Designing a minibinder against a Hymenobacter STAS/SEC14 protein

An arginine, long, flexible and positively charged, stands out on a helical surface of the target, a STAS/SEC14 domain-containing protein from Hymenobacter. It shares that surface with glutamates, small polar residues and several nonpolar side chains. The candidate partner is a minibinder of 65 residues.

Target sequence: MVATDTQPVLALNDRYGAPLAEFYYLPQGRVLYVHWHGNLTADEVIRAVTEGSTLMARYPFTRVLNDKRETSGDWSEALPWLEYEWLPLAVAGGIRAIAYLLSPDLESQIVSQEFMEDIGRQVHTALFLHEEPARLWLLQQQ

Starting binder sequence: MKGLSKEERKEVIAKRVERFLAFLKRMRKVADSGVSEEEYQKRFKKDKDELAEENRKLLEEYLKR

Structure prediction before any mutation:
Amino acid sequence: MVATDTQPVLALNDRYGAPLAEFYYLPQGRVLYVHWHGNLTADEVIRAVTEGSTLMARYPFTRVLNDKRETSGDWSEALPWLEYEWLPLAVAGGIRAIAYLLSPDLESQIVSQEFMEDIGRQVHTALFLHEEPARLWLLQQQ
Amino acid sequence: MKGLSKEERKEVIAKRVERFLAFLKRMRKVADSGVSEEEYQKRFKKDKDELAEENRKLLEEYLKR
């Protein structure tokens, strides 16, 4: 139950031409759903988040659901950029809550508890294993 | 923002936020004006590229200090 229309509002490929991230706007709840693919690197994450942030001009999302259940790789070098350079733009642009869907596998646990606590001082944040709890939680955040 | 002091980083971030919000406001007005999708995308690409260039120049100005 990832997307009802199956048509993303933005689709990005990695440097090899494979899918990297597909962005869907879900009007109910003003959620931007991002389906991430592949072996992630910090550079590709930064690029995708930069491009995705411009969607605020057209879509009034205030909640983000990052689905990283089918990804691998070490993108931890992007975390300082996300906290110090991206987050101020996101907050000013109206983002109130961010949820991550992660696999229980070790590779998907790159998003550290410390990072989540740091950004949690500015936006509501949480980690989930399953989509339905994440969606319900996002809808409850004000 | 390697190469910037703590105070300079705060200043650069604040200016980037202001410019990003102005960009969003302009593009929202374009979307609300009823232009075609083709015209919207042309204006979007132009404004996005200009914002990126402005931010690049902003960082260069601070690094020259």
């Amino acid at each position: 139950m990832v997307a009802t229309d199956t048509q993303p509002v933005l689709a990005l490929n990695d440097r090899y031409g494979a899918p990297l991230a597909e962005f869907y706007y879900l009007p109910q709840g003003r959620v931007l759903y991002v389906h991430w693919h592949g072996n992630l690197t910090a550079d590709e994450v930064i690029r995708a988040v930069t491009e995705g942030s411009t969607l605020m001009a057209r879509y009034p999302f205030t909640r983000v659901l990052n689905d990283k259940r089918e990804t691998s790789g070490d993108w931890s070098e992007a975390l300082p950029w996300l906290e110090y350079e991206w987050l101020p733009l996101a907050v000013a642009g109206g983002i109130r809550a961010i949820a991550y869907l992660l696999s229980p596998d070790l590779e998907s646990q790159i998003v550290s508890q410390e990072f989540m606590e740091d950004i949690g001082r500015q936006v509501h944040t949480a980690l989930f294993l399953h989509e339905e709890p994440a969606r319900l939680w996002l809808l409850q955040q004000q | 923002m390697k190469g910037l002091s703590k105070e300079e980083r705060k200043e650069v971030i604040a200016k980037r936020v202001e410019r990003f919000l102005a960009f969003l406001k302009r593009m929202r007005k374009v979307a609300d004006s009823g232009v075609s999708e083709e015209e919207y995308q042309k204006r979007f690409k132009k404004d996005k590229d200009e914002l990126a260039e402005e931010n690049r120049k902003l960082l260069e100005e601070y690094l020259k200090r």

All the structures and outcomes that follow are computed predictions, and none has been checked in the laboratory. Each design makes one mutation in the best design so far and is compared with it. At the outset that is the starting binder, which the calculation cannot place reliably on the target.

Design 1. Mutating Leu24 to Glu, in the binder's first helix, is predicted to diminish binding. A nonpolar side chain gives way to a negative charge, which is costly to bury. Neither version has a dependable position on the target, so no particular contact can be blamed.

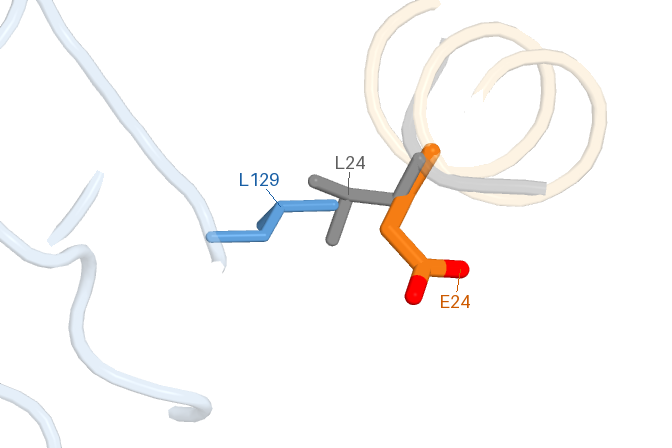
Leu24 to Glu, with the old binder laid onto the new pose, the old side chain in gray, the new one in orange and target Leu129 in blue. The close-ups each come from a single predicted structure, whose polar contacts are dashed; a bond that most other predictions lack is treated as absent in the text.

Design 2. Leu24 to Lys, the opposite charge at the same binder position, underperforms in silico. The placement remains uncertain. Since both charges fare worse than leucine, a reasonable inference is that this position prefers a nonpolar side chain.

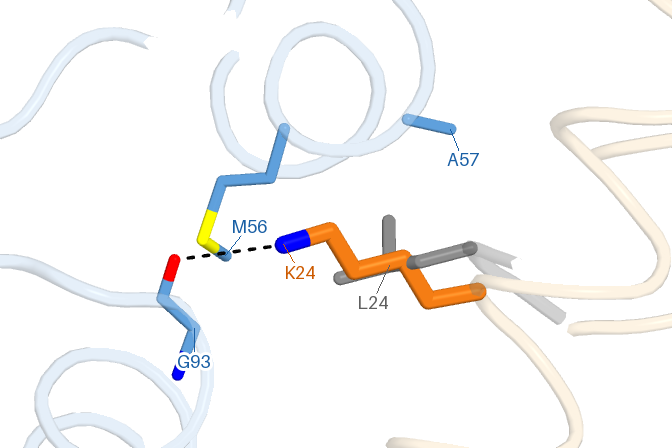
Leu24 to Lys, with target Met56, Ala57 and Gly93.

Design 3. Changing Phe20 to Leu in the binder's first helix is disfavored by the calculation. Leucine keeps the hydrophobic character but gives up the broad aromatic ring. The smaller surface may matter, although the modelled complex is too uncertain to show how.

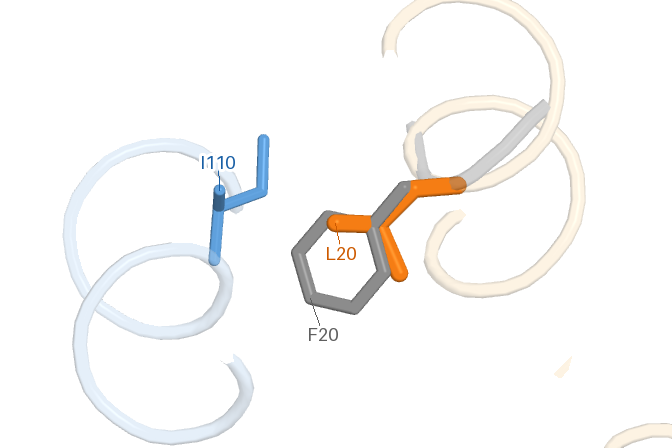
Phe20 to Leu, with target Ile110 and the old binder superimposed on the new pose.

Design 4. Ile13 to Val, earlier in the same helix, is predicted to be harmless, with no clear gain. Both side chains are branched and nonpolar, and valine is just one carbon smaller. The binder still has no settled position, and Ile13 stays.

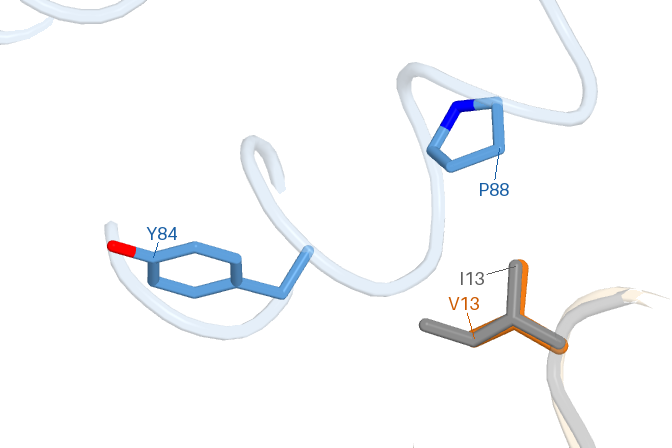
Ile13 to Val, with target Tyr84 and Pro88.

Design 5. The mutation of Leu21 to Tyr, also in the binder's first helix, is predicted to be harmful. Tyrosine adds bulk and a polar hydroxyl group. Without a trustworthy arrangement of the two proteins, it is unclear whether either is responsible.

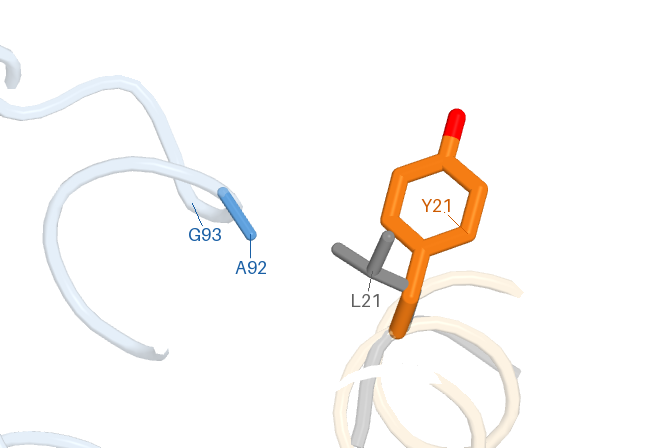
Leu21 to Tyr, with target Ala92 and Gly93.

Design 6. With Val17 to Lys in its first helix, the binder underperforms in silico. A compact hydrophobic residue becomes long and charged, perhaps interrupting a nonpolar face of the helix. There are no reliable contacts against which to check that idea.

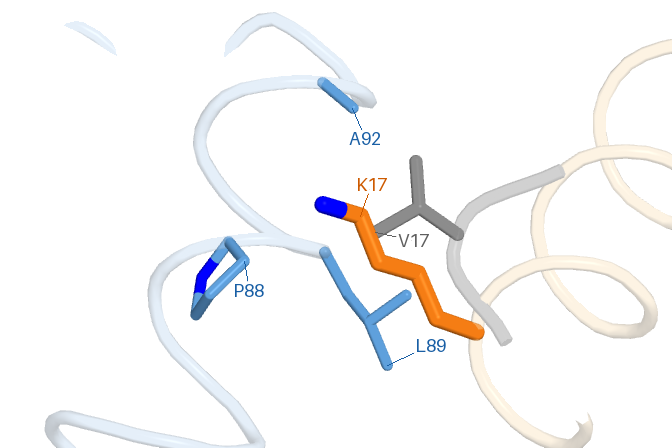
Val17 to Lys, with target Pro88, Leu89 and Ala92.

Design 7. Arg28 to Gln, farther along that helix, is predicted to diminish binding. Glutamine can still form hydrogen bonds, but it is shorter and uncharged. The binding geometry is unresolved and offers no explanation, and the starting binder remains the best design so far.

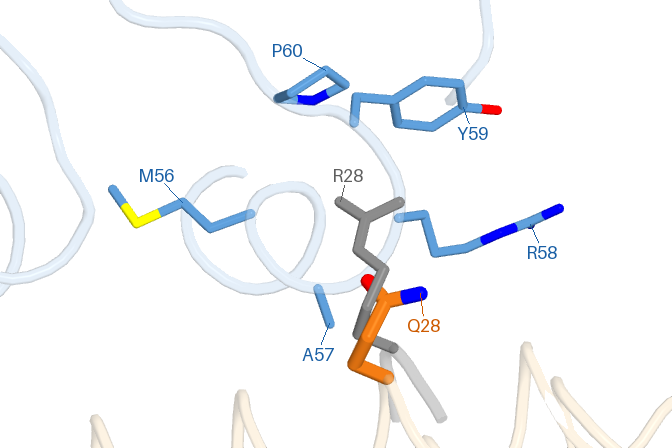
Arg28 to Gln, with the target stretch from Met56 to Pro60.

Design 8. Mutating Phe23 to Trp in the binder's first helix is predicted to boost binding. The binder now takes up a credible position, with Trp23 resting against target Thr54 and Ala57. Those small side chains plausibly leave room for the larger double ring to lie against the target helix. Trp23 is carried forward.

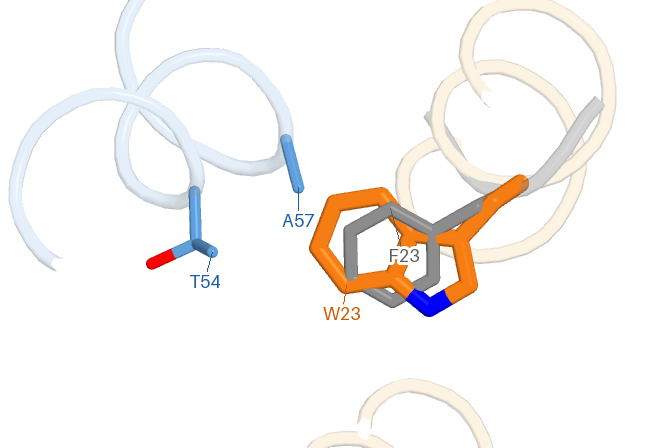
Phe23 to Trp, with target Thr54 and Ala57.

Design 9. Glu37 to Asp, in the binder's second helix, is strongly disfavored by the calculation. Glu37 forms a salt bridge with target Arg58, whereas with aspartate the whole binder loses its well-defined placement. The charge is the same and the side chain is one carbon shorter, which suggests that reach matters in pairing with this arginine.

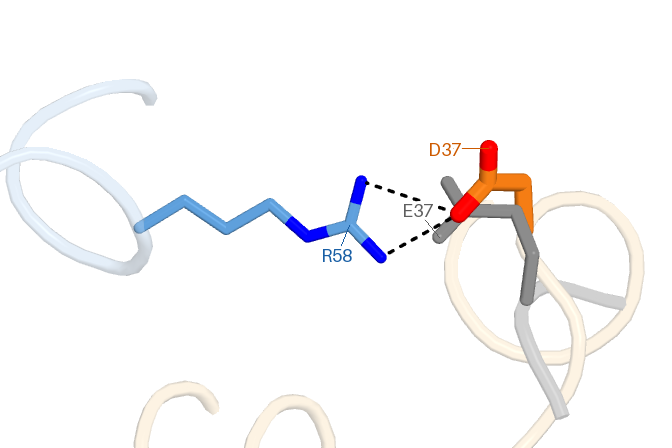
Glu37 to Asp, with target Arg58.

Design 10. A binder carrying Phe44 to Glu in its second helix outperforms the best design so far by a wide margin in silico. Where phenylalanine leans on target Thr54, glutamate makes a hydrogen bond to it. Threonine has a hydroxyl as well as a methyl group, so a polar partner may suit it better from this side. The gain comes even though binder Met1 loses contact with target Glu85, and binder Met27 with target Ala57. Glu44 is kept alongside Trp23.

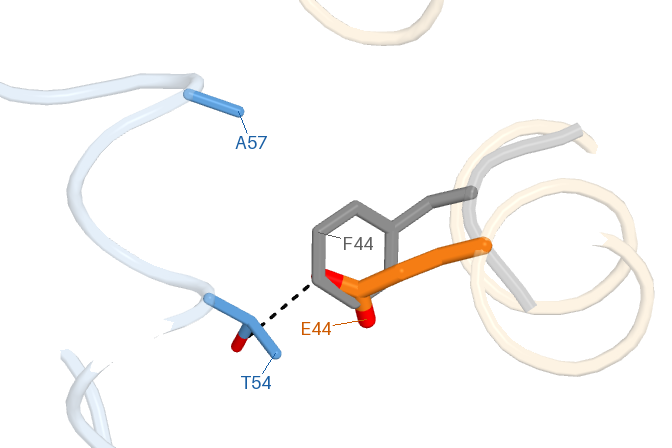
Phe44 to Glu, with target Thr54 and Ala57.

Design 11. Phe20 to Ile, in the binder's first helix, is predicted to diminish binding sharply. The phenylalanine ring spans target Met56 and Leu89, while isoleucine reaches only Leu89. New contacts from binder Leu21 to target Leu89 and from binder Leu24 to target Thr54 do not make up the difference. Taken with the earlier leucine, this suggests that the position needs the breadth of a ring as well as its hydrophobicity.

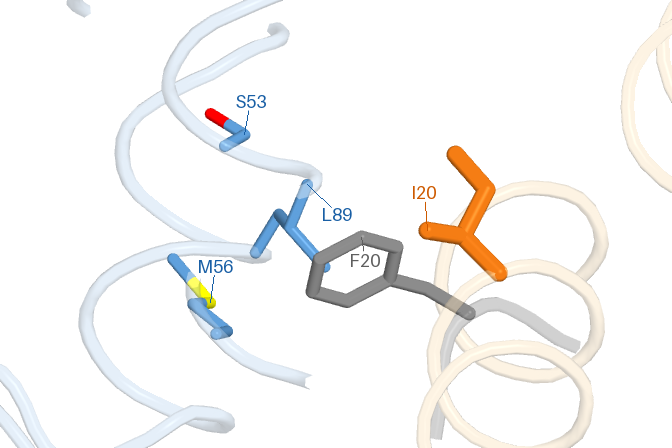
Phe20 to Ile, with target Ser53, Met56 and Leu89.

Design 12. Changing Glu37 to Phe in the binder's second helix is predicted to be very harmful. The ring lies against target Arg58, but the salt bridge is gone. Aspartate offers charge without length and phenylalanine size without charge, so glutamate probably succeeds by supplying both.

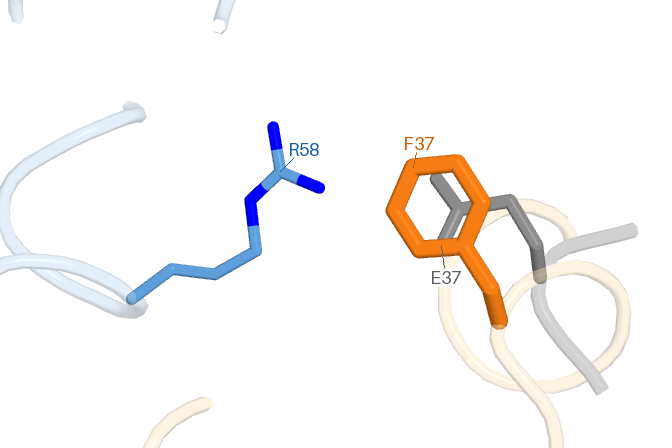
Glu37 to Phe, with target Arg58.

Design 13. Gln41 to Asp, one turn along the same helix, underperforms badly in silico. Gln41 only grazes target Arg58, yet after the mutation the binder can no longer be placed with confidence. So slight a contact does not explain the loss. Aspartate's poor fit in helices is one possible cause.

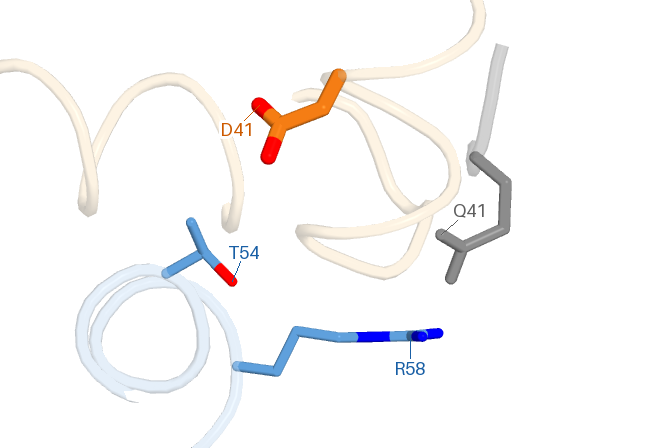
Gln41 to Asp, with target Thr54 and Arg58 and the variant laid onto the earlier design's pose.

Design 14. The mutation of Arg28 to Tyr in the binder's first helix is heavily disfavored by the calculation. Arginine donates a hydrogen bond to the backbone of target Met56 and lies along target Ala57. Tyrosine loses the bond and scarcely brushes Ala57. Given that glutamine also falls short, the position seems to call for a long, flexible donor, and perhaps a positive charge.

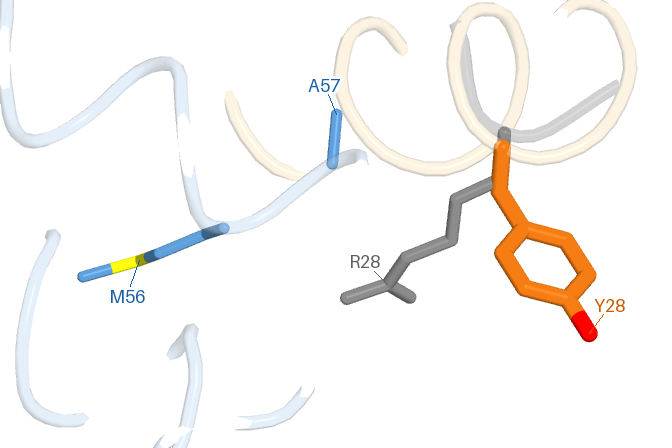
Arg28 to Tyr, with target Met56 and Ala57.

Design 15. Asp47 to Ala, in the binder's second helix, is predicted to be helpful. Neither residue makes lasting contact with the target, so the effect is presumably indirect. Alanine favors helices and removes a negative charge near binder Glu44, either of which could steady this segment. Ala47 joins the best design so far.

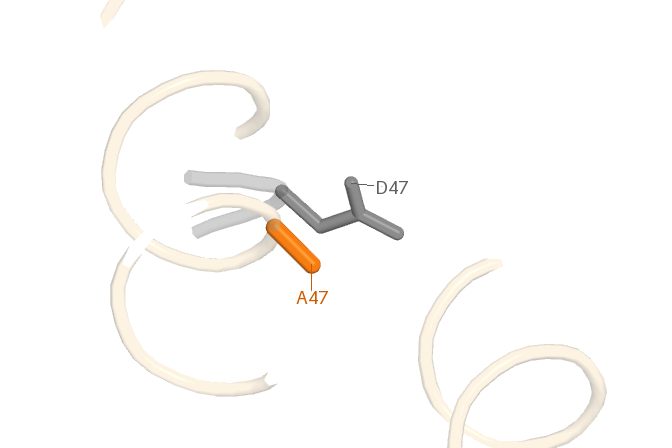
Asp47 to Ala, with no target residue near enough to be drawn.

Design 16. Lys48 to Leu, at the next binder position, is predicted to leave binding about the same. Lysine forms a salt bridge with target Glu51 and touches target Thr54, and leucine retains only the Thr54 contact. The bridge may contribute little, or leucine's nonpolar packing may offset its loss. Lys48 stays.

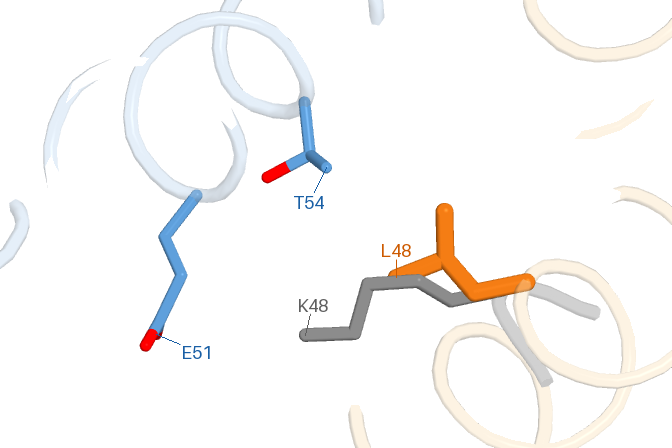
Lys48 to Leu, with target Glu51 and Thr54.

The best design overall is design 15, which combines Phe23 to Trp, Phe44 to Glu and Asp47 to Ala. It far outperforms the starting binder in silico, and its interface is predicted with confidence.

Final binder sequence: MKGLSKEERKEVIAKRVERFLAWLKRMRKVADSGVSEEEYQKREKKAKDELAEENRKLLEEYLKR

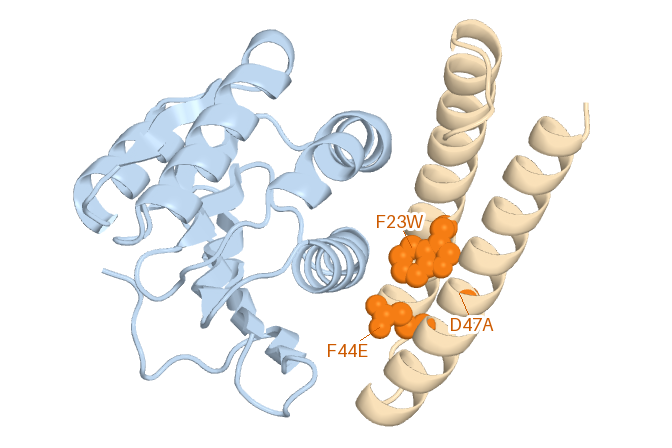
The whole final complex, with the target in pale blue, the binder in pale orange and the side chains that differ from the start as orange spheres.

Against this target, the predictions favor a first helix with a broad nonpolar face. Binder Ile13, Val17 and Leu21 cover the patch formed by target Pro88, Leu89 and Ala92, and binder Leu24 meets target Met56 and Ala57. Aromatic rings are preferred at binder position 20, where phenylalanine spans target Ser53, Met56 and Leu89, and at position 23, where tryptophan covers target Thr54 and Ala57. At one end of this face, binder Arg28 reaches the target backbone. At the other, binder Met1 touches target Glu85 and binder Arg16 forms a salt bridge with it, although no mutation tests either.

On the binder's second helix, the predictions favor polar partners: a glutamate at 37 for target Arg58 and another at 44 for target Thr54. Away from the interface, alanine is preferred to aspartate at 47, while position 48 accepts lysine or leucine. They argue against charged residues at 24, lysine at 17, tyrosine at 21, smaller aliphatic side chains at 20, and glutamine or tyrosine in place of Arg28. They also disfavor aspartate at 41, and shortening or removing the acid that meets the target's Arg58.